The target is the FeoA-like domain-containing protein of a Cyclobacteriaceae ferrous iron transporter, possibly just one domain of it. The site spans several strands, their connecting loops and a neighbouring helical surface.

Target sequence: MTAARLNNNTVHEIASITNSNLLVRMMEMGVLPGKKISLLKKAPFNGPMAFIIDGNILALRIEEADLIHLKAE

The binder is an antibody Fv, starting as: VH: EVQLLESGGGLVQPGGSLRLSCAASGFTFSNHVMAWVRQAPGKGLEWVSRIYLDDDLTHYADSVKGRFTISRDNSKNTLYLQMNSLRAEDTAVYYCAGGTDLSYFDSLELISQALAHWGQGTLVTVSS VL: DIQMTQSPSSLSASVGDRVTITCRASQSIGNQLAWYQQKPGKAPKLLIYKASTLHTGVPSRFSGSGSGTEFSLTISGLQPDDFATYYCQQDFGEPVTFGQGTKVEIK

In silico complex, binder last:
């Protein structure tokens, strides 16, 4: 399951991030394995998603959020 | 005009409880991350707690964790701080503060959580 | 916790002076740094966020710079209204932390 599939504010743990040209930028913004993540808000019309990671608010498009793989619950 | 108005401060004995309220107007309260910040007499600013868009997403300073509970009622545009097991070191002016407006945001960025809106503060004195 | 250290703790300056206050973070916070002004008996007022973005209504004589661990607030052409205490605040990590403050006094 990826962060793009979140639809409520339940806290999840990041398992891995897909290797892409965004990996370093996402890591610099705090997207790291072992970090906790929850959905804060989705913009309408499949717009960007806002997540909370360690108290930071990170805005991602759906395709960017799909790079973030969550641990199984 | 944005306004934040705190109430509920006063004199209380150690071990006692108080509930602070903050009435908000002039902005879309339900889209704003909210916080409590306190300032002991003659001291600097200390962040106390943050609440995102609902009661399920909250964070606390270690000094108050387990004793204080932040909450919000979006239908009443009101922020609350329930303070239990009060100690002398909790004596401070408590500010209600409004942070991030989440009505609009761009992608692939950290959204600032700077506190753009502040109330006048309410004094809490914890003394025997 | 991310510790925020301001320097100096206080300074004396005259109207018209250029004043610089620094803030150091104990670890990198990117650009997630805000500056506040507080006058005695009043609530703090946001000046700058994201290290260098001026908040609406703040005079252009205020500017911010820096990234990572080192940040500055500069007041170019100090005015009587600018004598106050200034705080930096990181908003990158939990818990949120403030610097200890810098008091700017009239000489």
């Amino acid at each position: 399951m990826t962060a793009a599939r979140l639809n409520n504010n339940t806290v999840h743990e990041i398992a891995s991030i897909t290797n892409s040209n965004l990996l370093v930028r996402m890591m610099e913004m705090g997207v790291l394995p072992g970090k906790k993540i929850s959905l804060l808000k989705k913009a309408p019309f499949n717009g960007p998603m806002a997540f909370i990671i360690d108290g930071n608010i990170l805005a991602l498009r759906i395709e960017e959020a799909d790079l973030i793989h969550l641990k199984a619950e | 005009e944005v306004q934040l108005l705190e109430s509920g401060g006063g004199l209380v004995q150690p071990g006692g409880s108080l509930r602070l309220s903050c009435a908000a107007s002039g902005f879309t309260f339900s889209n704003h991350v909210m916080a409590w910040v306190r300032q002991a007499p003659g001291k600097g600013l200390e962040w106390v707690s943050r609440i995102y868009l609902d009661d399920d997403l909250t964070h606390y300073a270690d000094s108050v964790k387990g004793r204080f509970t932040i909450s919000r009622d979006n239908s009443k545009n009101t922020l609350y701080l329930q303070m239990n097991s009060l100690r002398a070191e909790d004596t401070a002016v408590y500010y209600c503060a409004g942070g991030t407006d989440l009505s609009y945001f761009d992608s692939l960025e950290l959204i600032s959580q700077a506190l753009a809106h502040w109330g006048q503060g309410t004094l809490v004195t914890v003394s025997s | 916790d991310i510790q925020m250290t301001q320097s100096p703790s206080s300074l004396s300056a005259s109207v018209g002076d250029r004043v610089t206050i620094t803030c150091r973070a104990s670890q990198s916070i990117g650009n997630q740094l805000a500056w506040y002004q507080q006058k005695p008996g009043k609530a703090p007022k946001l000046l700058i966020y994201k290290a260098s973005t001026l908040h609406t209504g703040v005079p252009s004589r205020f500017s911010g710079s820096g990234s990572g661990t080192e940040f500055s607030l500069t007041i170019s052409g100090l005015q009587p209204d600018d004598f106050a205490t200034y705080y930096c605040q990181q908003d990158f990590g939990e818990p949120v932390t403030f610097g200890q403050g810098t008091k700017v006094e009239i000489k």

Every structure and binding outcome here is computed, not measured. HC and LC mark the binder's heavy and light chains, and unprefixed residues are the target's. Numbering is sequential along each chain.

At the start, CDR-H3 pairs backbone to backbone with the target strand at I57 and A59, CDR-H2 covers N9, L40 and I52, and CDR-L3 reaches N56.

## Mutant 1

For HC Y52→L/L102→F, the interface is predicted to bind worse than the start. In CDR-H2, the tyrosine lies against L40, I52 and I57 and hydrogen-bonds to the G55 backbone. Leucine reaches only I52, and HC L57 also leaves N9. The CDR-H3 phenylalanine keeps the old contacts, so the missing tyrosine is the likelier cause, though it isn't tested alone.

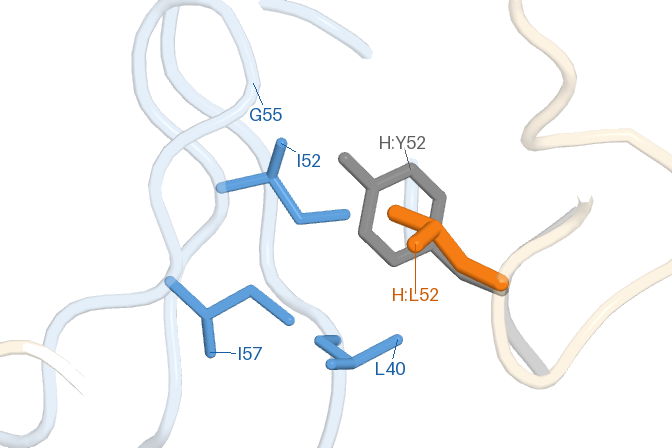
HC Y52→L, with the old side chain gray, the new one orange, and target L40, I52, G55 and I57 blue. Only one of the repeated predictions is pictured each time, with dashes for its possible hydrogen bonds; the text goes by what most predictions agree on, which may be fewer bonds.

## Mutant 2

HC L108→F is likely beneficial for binding. This CDR-H3 leucine touches R25, M29 and E64 on the target's helices. Phenylalanine keeps those and the backbone hydrogen bond with A59, while adding L22, M26 and L60. The ring apparently fills a largely hydrophobic pocket more completely. This becomes the working design.

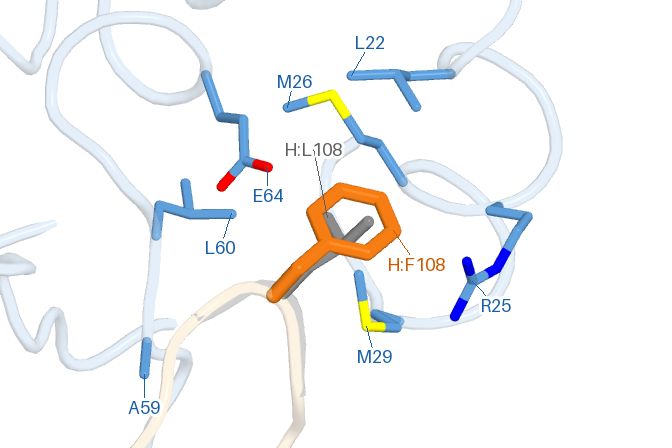
HC L108→F among target L22, R25, M26, M29, L60 and E64.

## Mutant 3

Modelled with the target, HC D56→F/HC F108→L/LC F92→L seems a weaker binder than the working design. Going back to HC L108 gives up L22, M26 and L60, undoing the previous gain. HC F56 trades a hydrogen bond to N9 for simple contact, which may add to the cost. LC L92 preserves the backbone bond to N56.

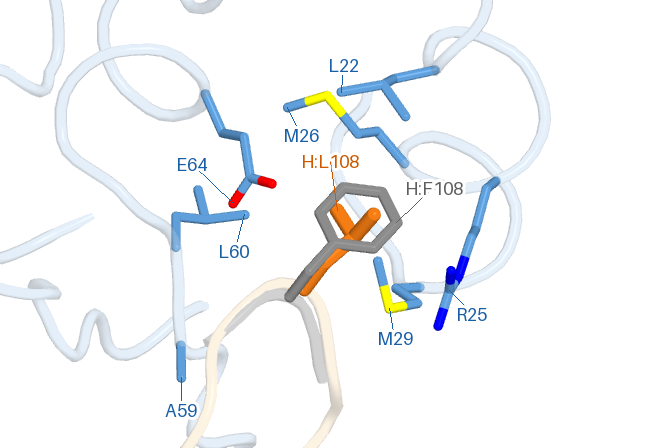
HC F108→L among target L22, R25, M26, M29, L60 and E64.

## Mutant 4

With HC F108→I/Q113→T, the predicted grip loosens sharply. Isoleucine loses M26 and the backbone pairing with A59, perhaps because its branch sits so close to the main chain. The shorter threonine still touches I57 but no longer bonds to the G55 backbone. Hydrogen bonds from HC D56 to N9 and HC S107 to R61 also disappear. Either substitution could be responsible.

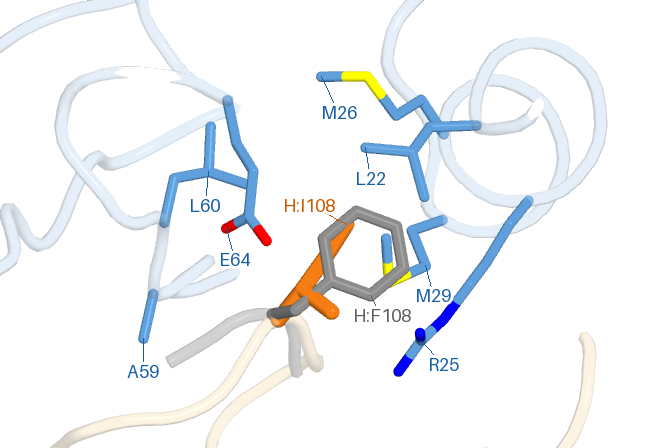
HC F108→I with target L22, R25, M26, M29 and A59.

## Mutant 5

Predicted binding with HC D54→N/L102→P/F105→H worsens. HC F105 normally covers P48, M49, A50 and A59, a nonpolar patch where the more polar histidine makes no lasting contact. Proline, lacking an amide hydrogen, loses the backbone bond to K41 and also lets go of I57. HC 54 only brushes N9 either way, so the CDR-H3 substitutions are the main suspects.

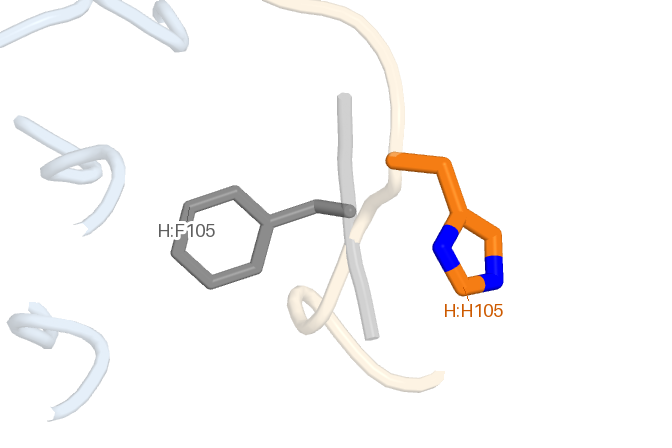
HC F105→H, with the old binder laid onto the new pose and no target residue close enough to draw.

## Mutant 6

Following HC D55→N, the modelled complex is about equally stable. Neither side chain engages the target from this CDR-H2 position, which probably explains why removing the charge matters so little. The working design keeps aspartate.

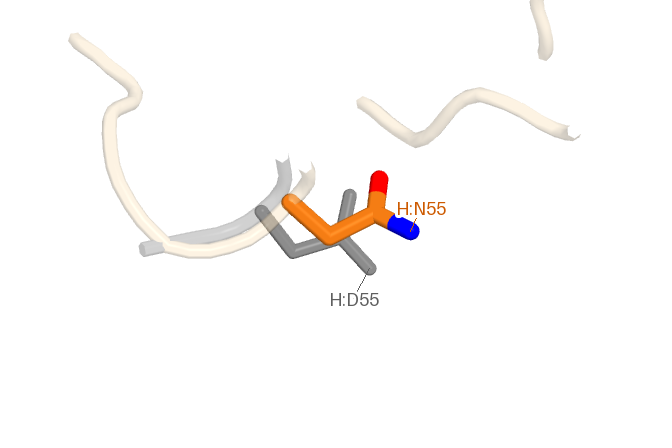
HC D55→N, with no target residue close enough to draw.

## Mutant 7

For HC Q113→G/LC Q32→N/LC F92→S, the computed interface binds far worse. Glycine removes the side chain that bonds to G55 and rests on I57, and may make CDR-H3 floppier. HC L102 loses I57 too. LC S92 keeps the backbone bond to N56, which LC N32 merely grazes. That points toward the glycine without isolating it.

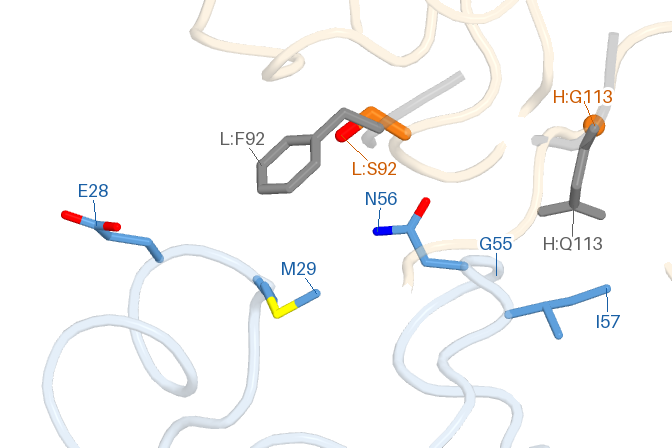
LC F92→S and HC Q113→G with target E28, M29, G55, N56 and I57.

## Mutant 8

HC S103→T/HC A116→E/LC P95→T is likely to help binding. The substituted residues do little directly: HC 103 skims K41 before and after, and the others stay off the target.

CDR-L3, however, engages differently. LC F92 now leans on N56, LC G93 takes over its backbone bond to that residue, and LC E94 pairs with the backbone of target D54, while HC R50 loses its bond to G55. Removing the proline may let the loop settle against the target, but no mutant tests that separately. All three substitutions join the working design.

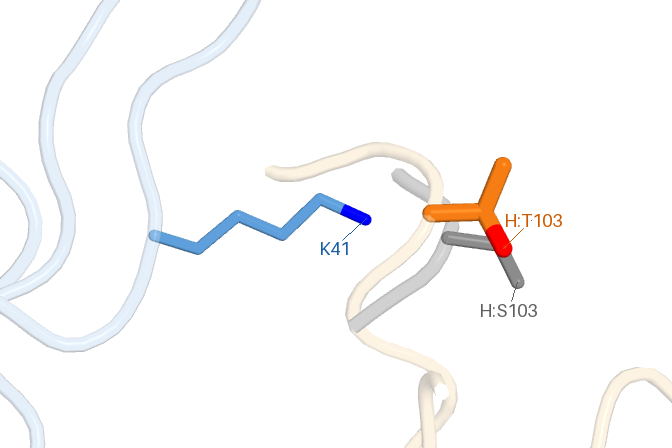
HC S103→T beside target K41.

## Mutant 9

HC F108→G looks like a much weaker binder in the model. Glycine keeps the backbone pairing with A59 and adds a backbone bond to R25, but all the ring's packing is gone. Main-chain hydrogen bonds evidently cannot make up for an empty pocket.

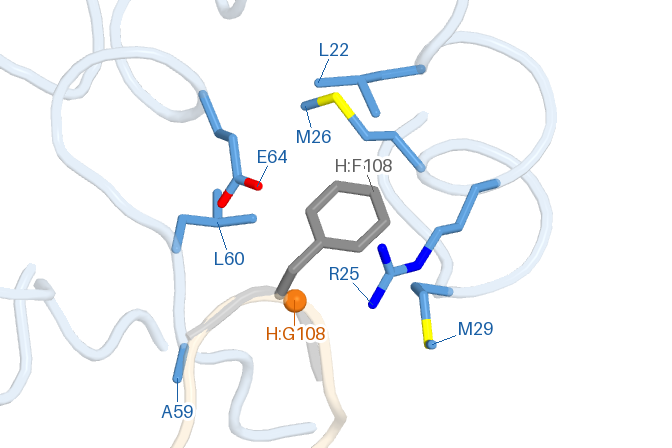
HC F108→G among target L22, R25, M26, M29, A59 and L60.

## Mutant 10

With LC T53→N, the predicted grip neither tightens nor loosens appreciably. This swaps small polar residues in CDR-L2, and neither has a persistent partner on the target. The substitution isn't carried forward.

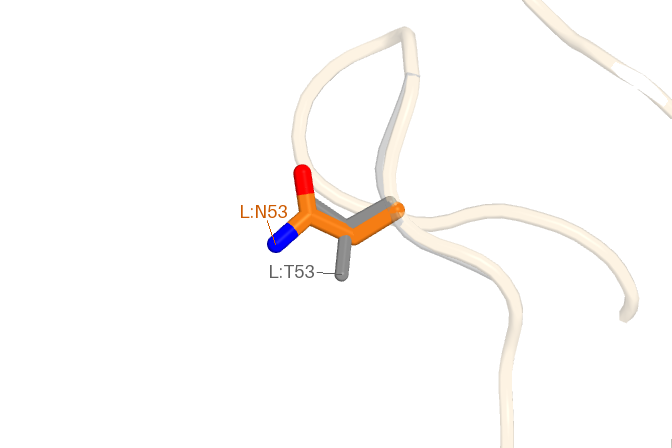
LC T53→N, with no target residue within drawing range.

## Mutant 11

Binding with LC G93→D is expected to worsen. The glycine's backbone bond to N56 is lost, and aspartate only grazes target D54, G55 and N56. LC F92 regains its earlier bond to N56, suggesting that CDR-L3 partly slips back. The loop may need glycine's flexibility, or the new charge may be unwelcome near target D54.

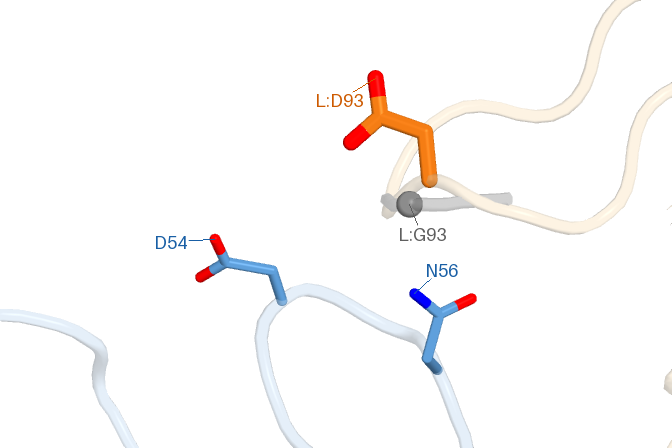
LC G93→D beside target D54 and N56.

## Mutant 12

Following HC T28→N/LC T53→N, the complex is predicted to be about as stable as before. These CDR-H1 and CDR-L2 positions have no regular contact with the target as either threonine or asparagine, consistent with the neutral result. Neither substitution is kept.

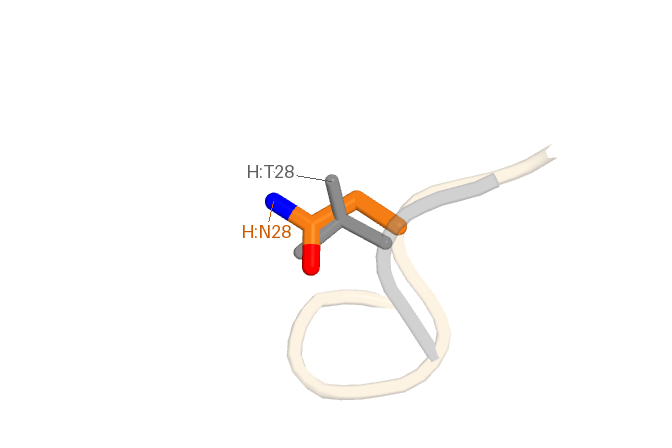
HC T28→N, with no target residue near enough to show.

## Mutant 13

For HC T100→Q/E109→Q, the modelled interface binds better. HC 100 stays off the target, and HC 109 keeps its backbone pairing with A59, so their own contacts don't explain the gain. Nearby, HC S107 picks up P48 and HC L110 picks up N56, possibly reflecting a better-seated CDR-H3. Both substitutions enter the working design.

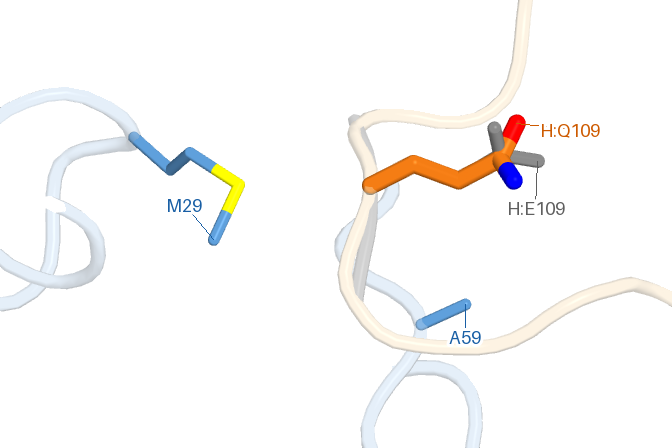
HC E109→Q beside target M29 and A59.

## Mutant 14

HC L53→A is likely very detrimental to binding. This CDR-H2 leucine sits against L40 and K41, whereas alanine hardly reaches L40. HC L102 gains contact with L40 without rescuing the result. The leucine's bulk probably matters for covering L40 and the aliphatic stretch of K41.

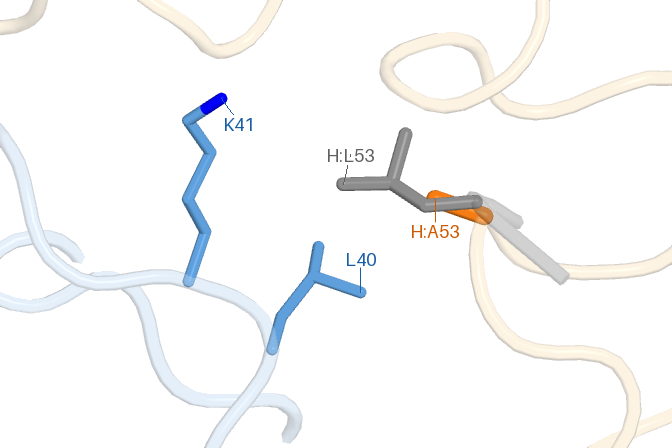
HC L53→A beside target L40 and K41.

## Mutant 15

HC Y52→P/L102→W/F108→W appears a far weaker binder when modelled. No reliable bound arrangement emerges, so the new contacts are unknown. Proline removes the tyrosine that spans L40, I52, G55 and I57. The tryptophans may crowd the helical pocket and the lightly touched surface beside HC 102, but the effects can't be separated.

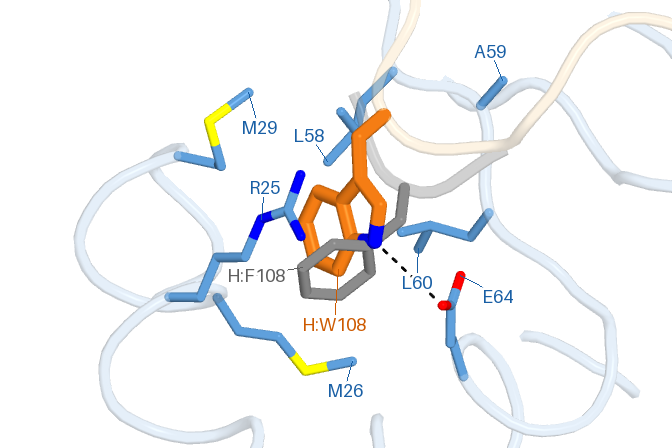
HC F108→W with target R25, M26, M29, L58, L60 and E64.

## Mutant 16

With HC F105→W, the computed grip loosens. Tryptophan retains A43, P48, M49, A50 and A59 and adds K41, while HC S107 gains a hydrogen bond to R61. The contacts don't account for the loss, though the larger ring may fit this patch less comfortably.

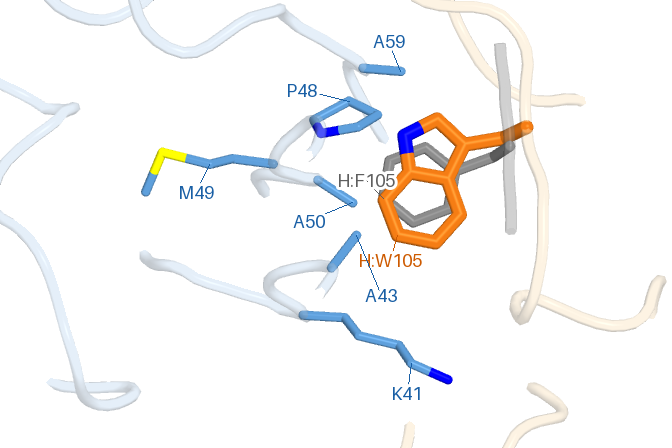
HC F105→W with target K41, A43, P48, M49, A50 and A59.

## Mutant 17

Predicted binding with HC T103→V/F108→I worsens greatly. Isoleucine again loses the backbone pairing with A59, this time along with L22, and HC S107 comes away from P48, L60 and R61. Valine gives up only glancing contacts with K41, A43 and P44. The resemblance to mutant 4 implicates isoleucine, although neither mutant tests it alone.

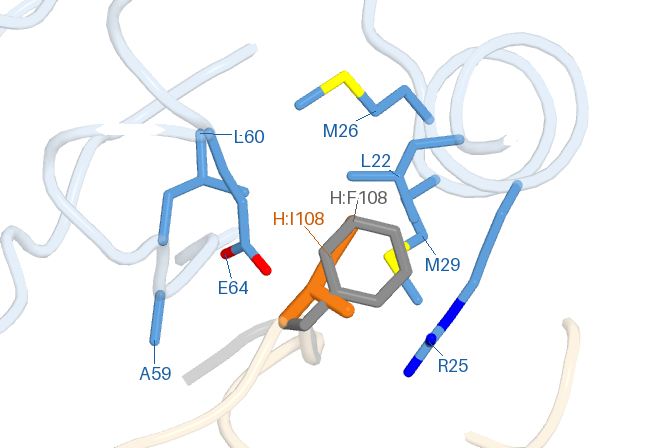
HC F108→I among target L22, R25, M26, M29, A59 and L60.

## Mutant 18

Following HC Y104→W/S107→Y/F108→V, the complex is predicted to be far less stable, and its pose is too uncertain to read contacts from. In the working design, HC Y104 rests on P44 and HC S107 fits against P48, L60 and R61. Enlarging both while shrinking the pocket-filling HC F108 plausibly spoils the fit of CDR-H3.

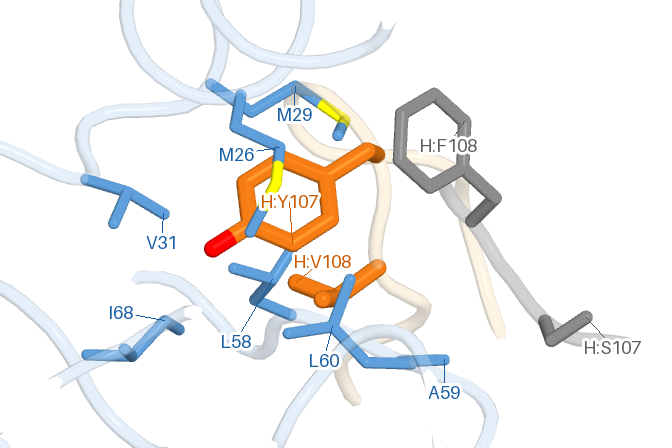
HC F108→V/S107→Y laid onto the earlier design's pose, with target M26, M29, V31, L58, A59, L60 and I68.

## What the target wants

The best design overall is mutant 13: VH: EVQLLESGGGLVQPGGSLRLSCAASGFTFSNHVMAWVRQAPGKGLEWVSRIYLDDDLTHYADSVKGRFTISRDNSKNTLYLQMNSLRAEDTAVYYCAGGQDLTYFDSFQLISQALEHWGQGTLVTVSS VL: DIQMTQSPSSLSASVGDRVTITCRASQSIGNQLAWYQQKPGKAPKLLIYKASTLHTGVPSRFSGSGSGTEFSLTISGLQPDDFATYYCQQDFGETVTFGQGTKVEIK

It carries HC T100→Q/S103→T/L108→F/E109→Q/A116→E and LC P95→T. Its interface is confidently modelled, and it is predicted to bind far better than the start. Only HC L108→F earns individual credit, since the others arrive in groups.

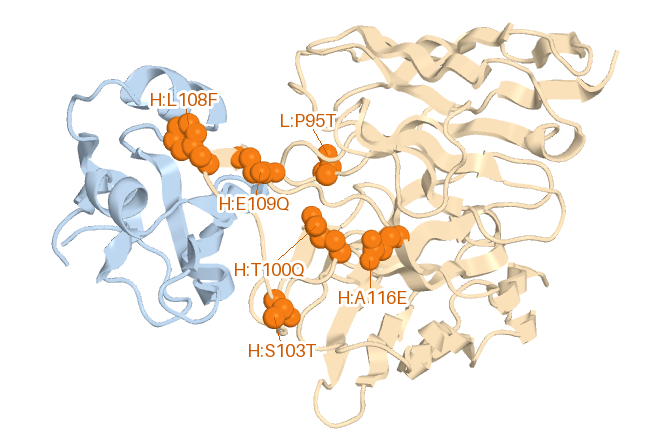
The whole final complex, with the target pale blue, the binder pale orange, and side chains that differ from the start as orange spheres.

The predictions favor a CDR-H3 that pairs its backbone with target I57 and A59 and anchors itself with phenylalanines. HC F108 fills the pocket around L22, M26, M29 and L60, while HC F105 covers the patch around P48 and A50. In CDR-H2, they favor a sizeable hydrophobic side chain, HC L53, over L40 and K41.

Around the target's D54 to N56 turn, they favor glycine at LC 93, with CDR-L3 close enough for backbone hydrogen bonds. Combined substitutions also suggest keeping HC Y52 and HC Q113, both long enough to bond to G55 while touching I57.

The substitutions to avoid are those that shrink HC L53 or HC F108, enlarge HC F105 to tryptophan, or put aspartate at LC 93. On less direct evidence, the predictions also disfavor β-branched residues or tryptophan at HC 108, histidine at HC 105 and proline at HC 102.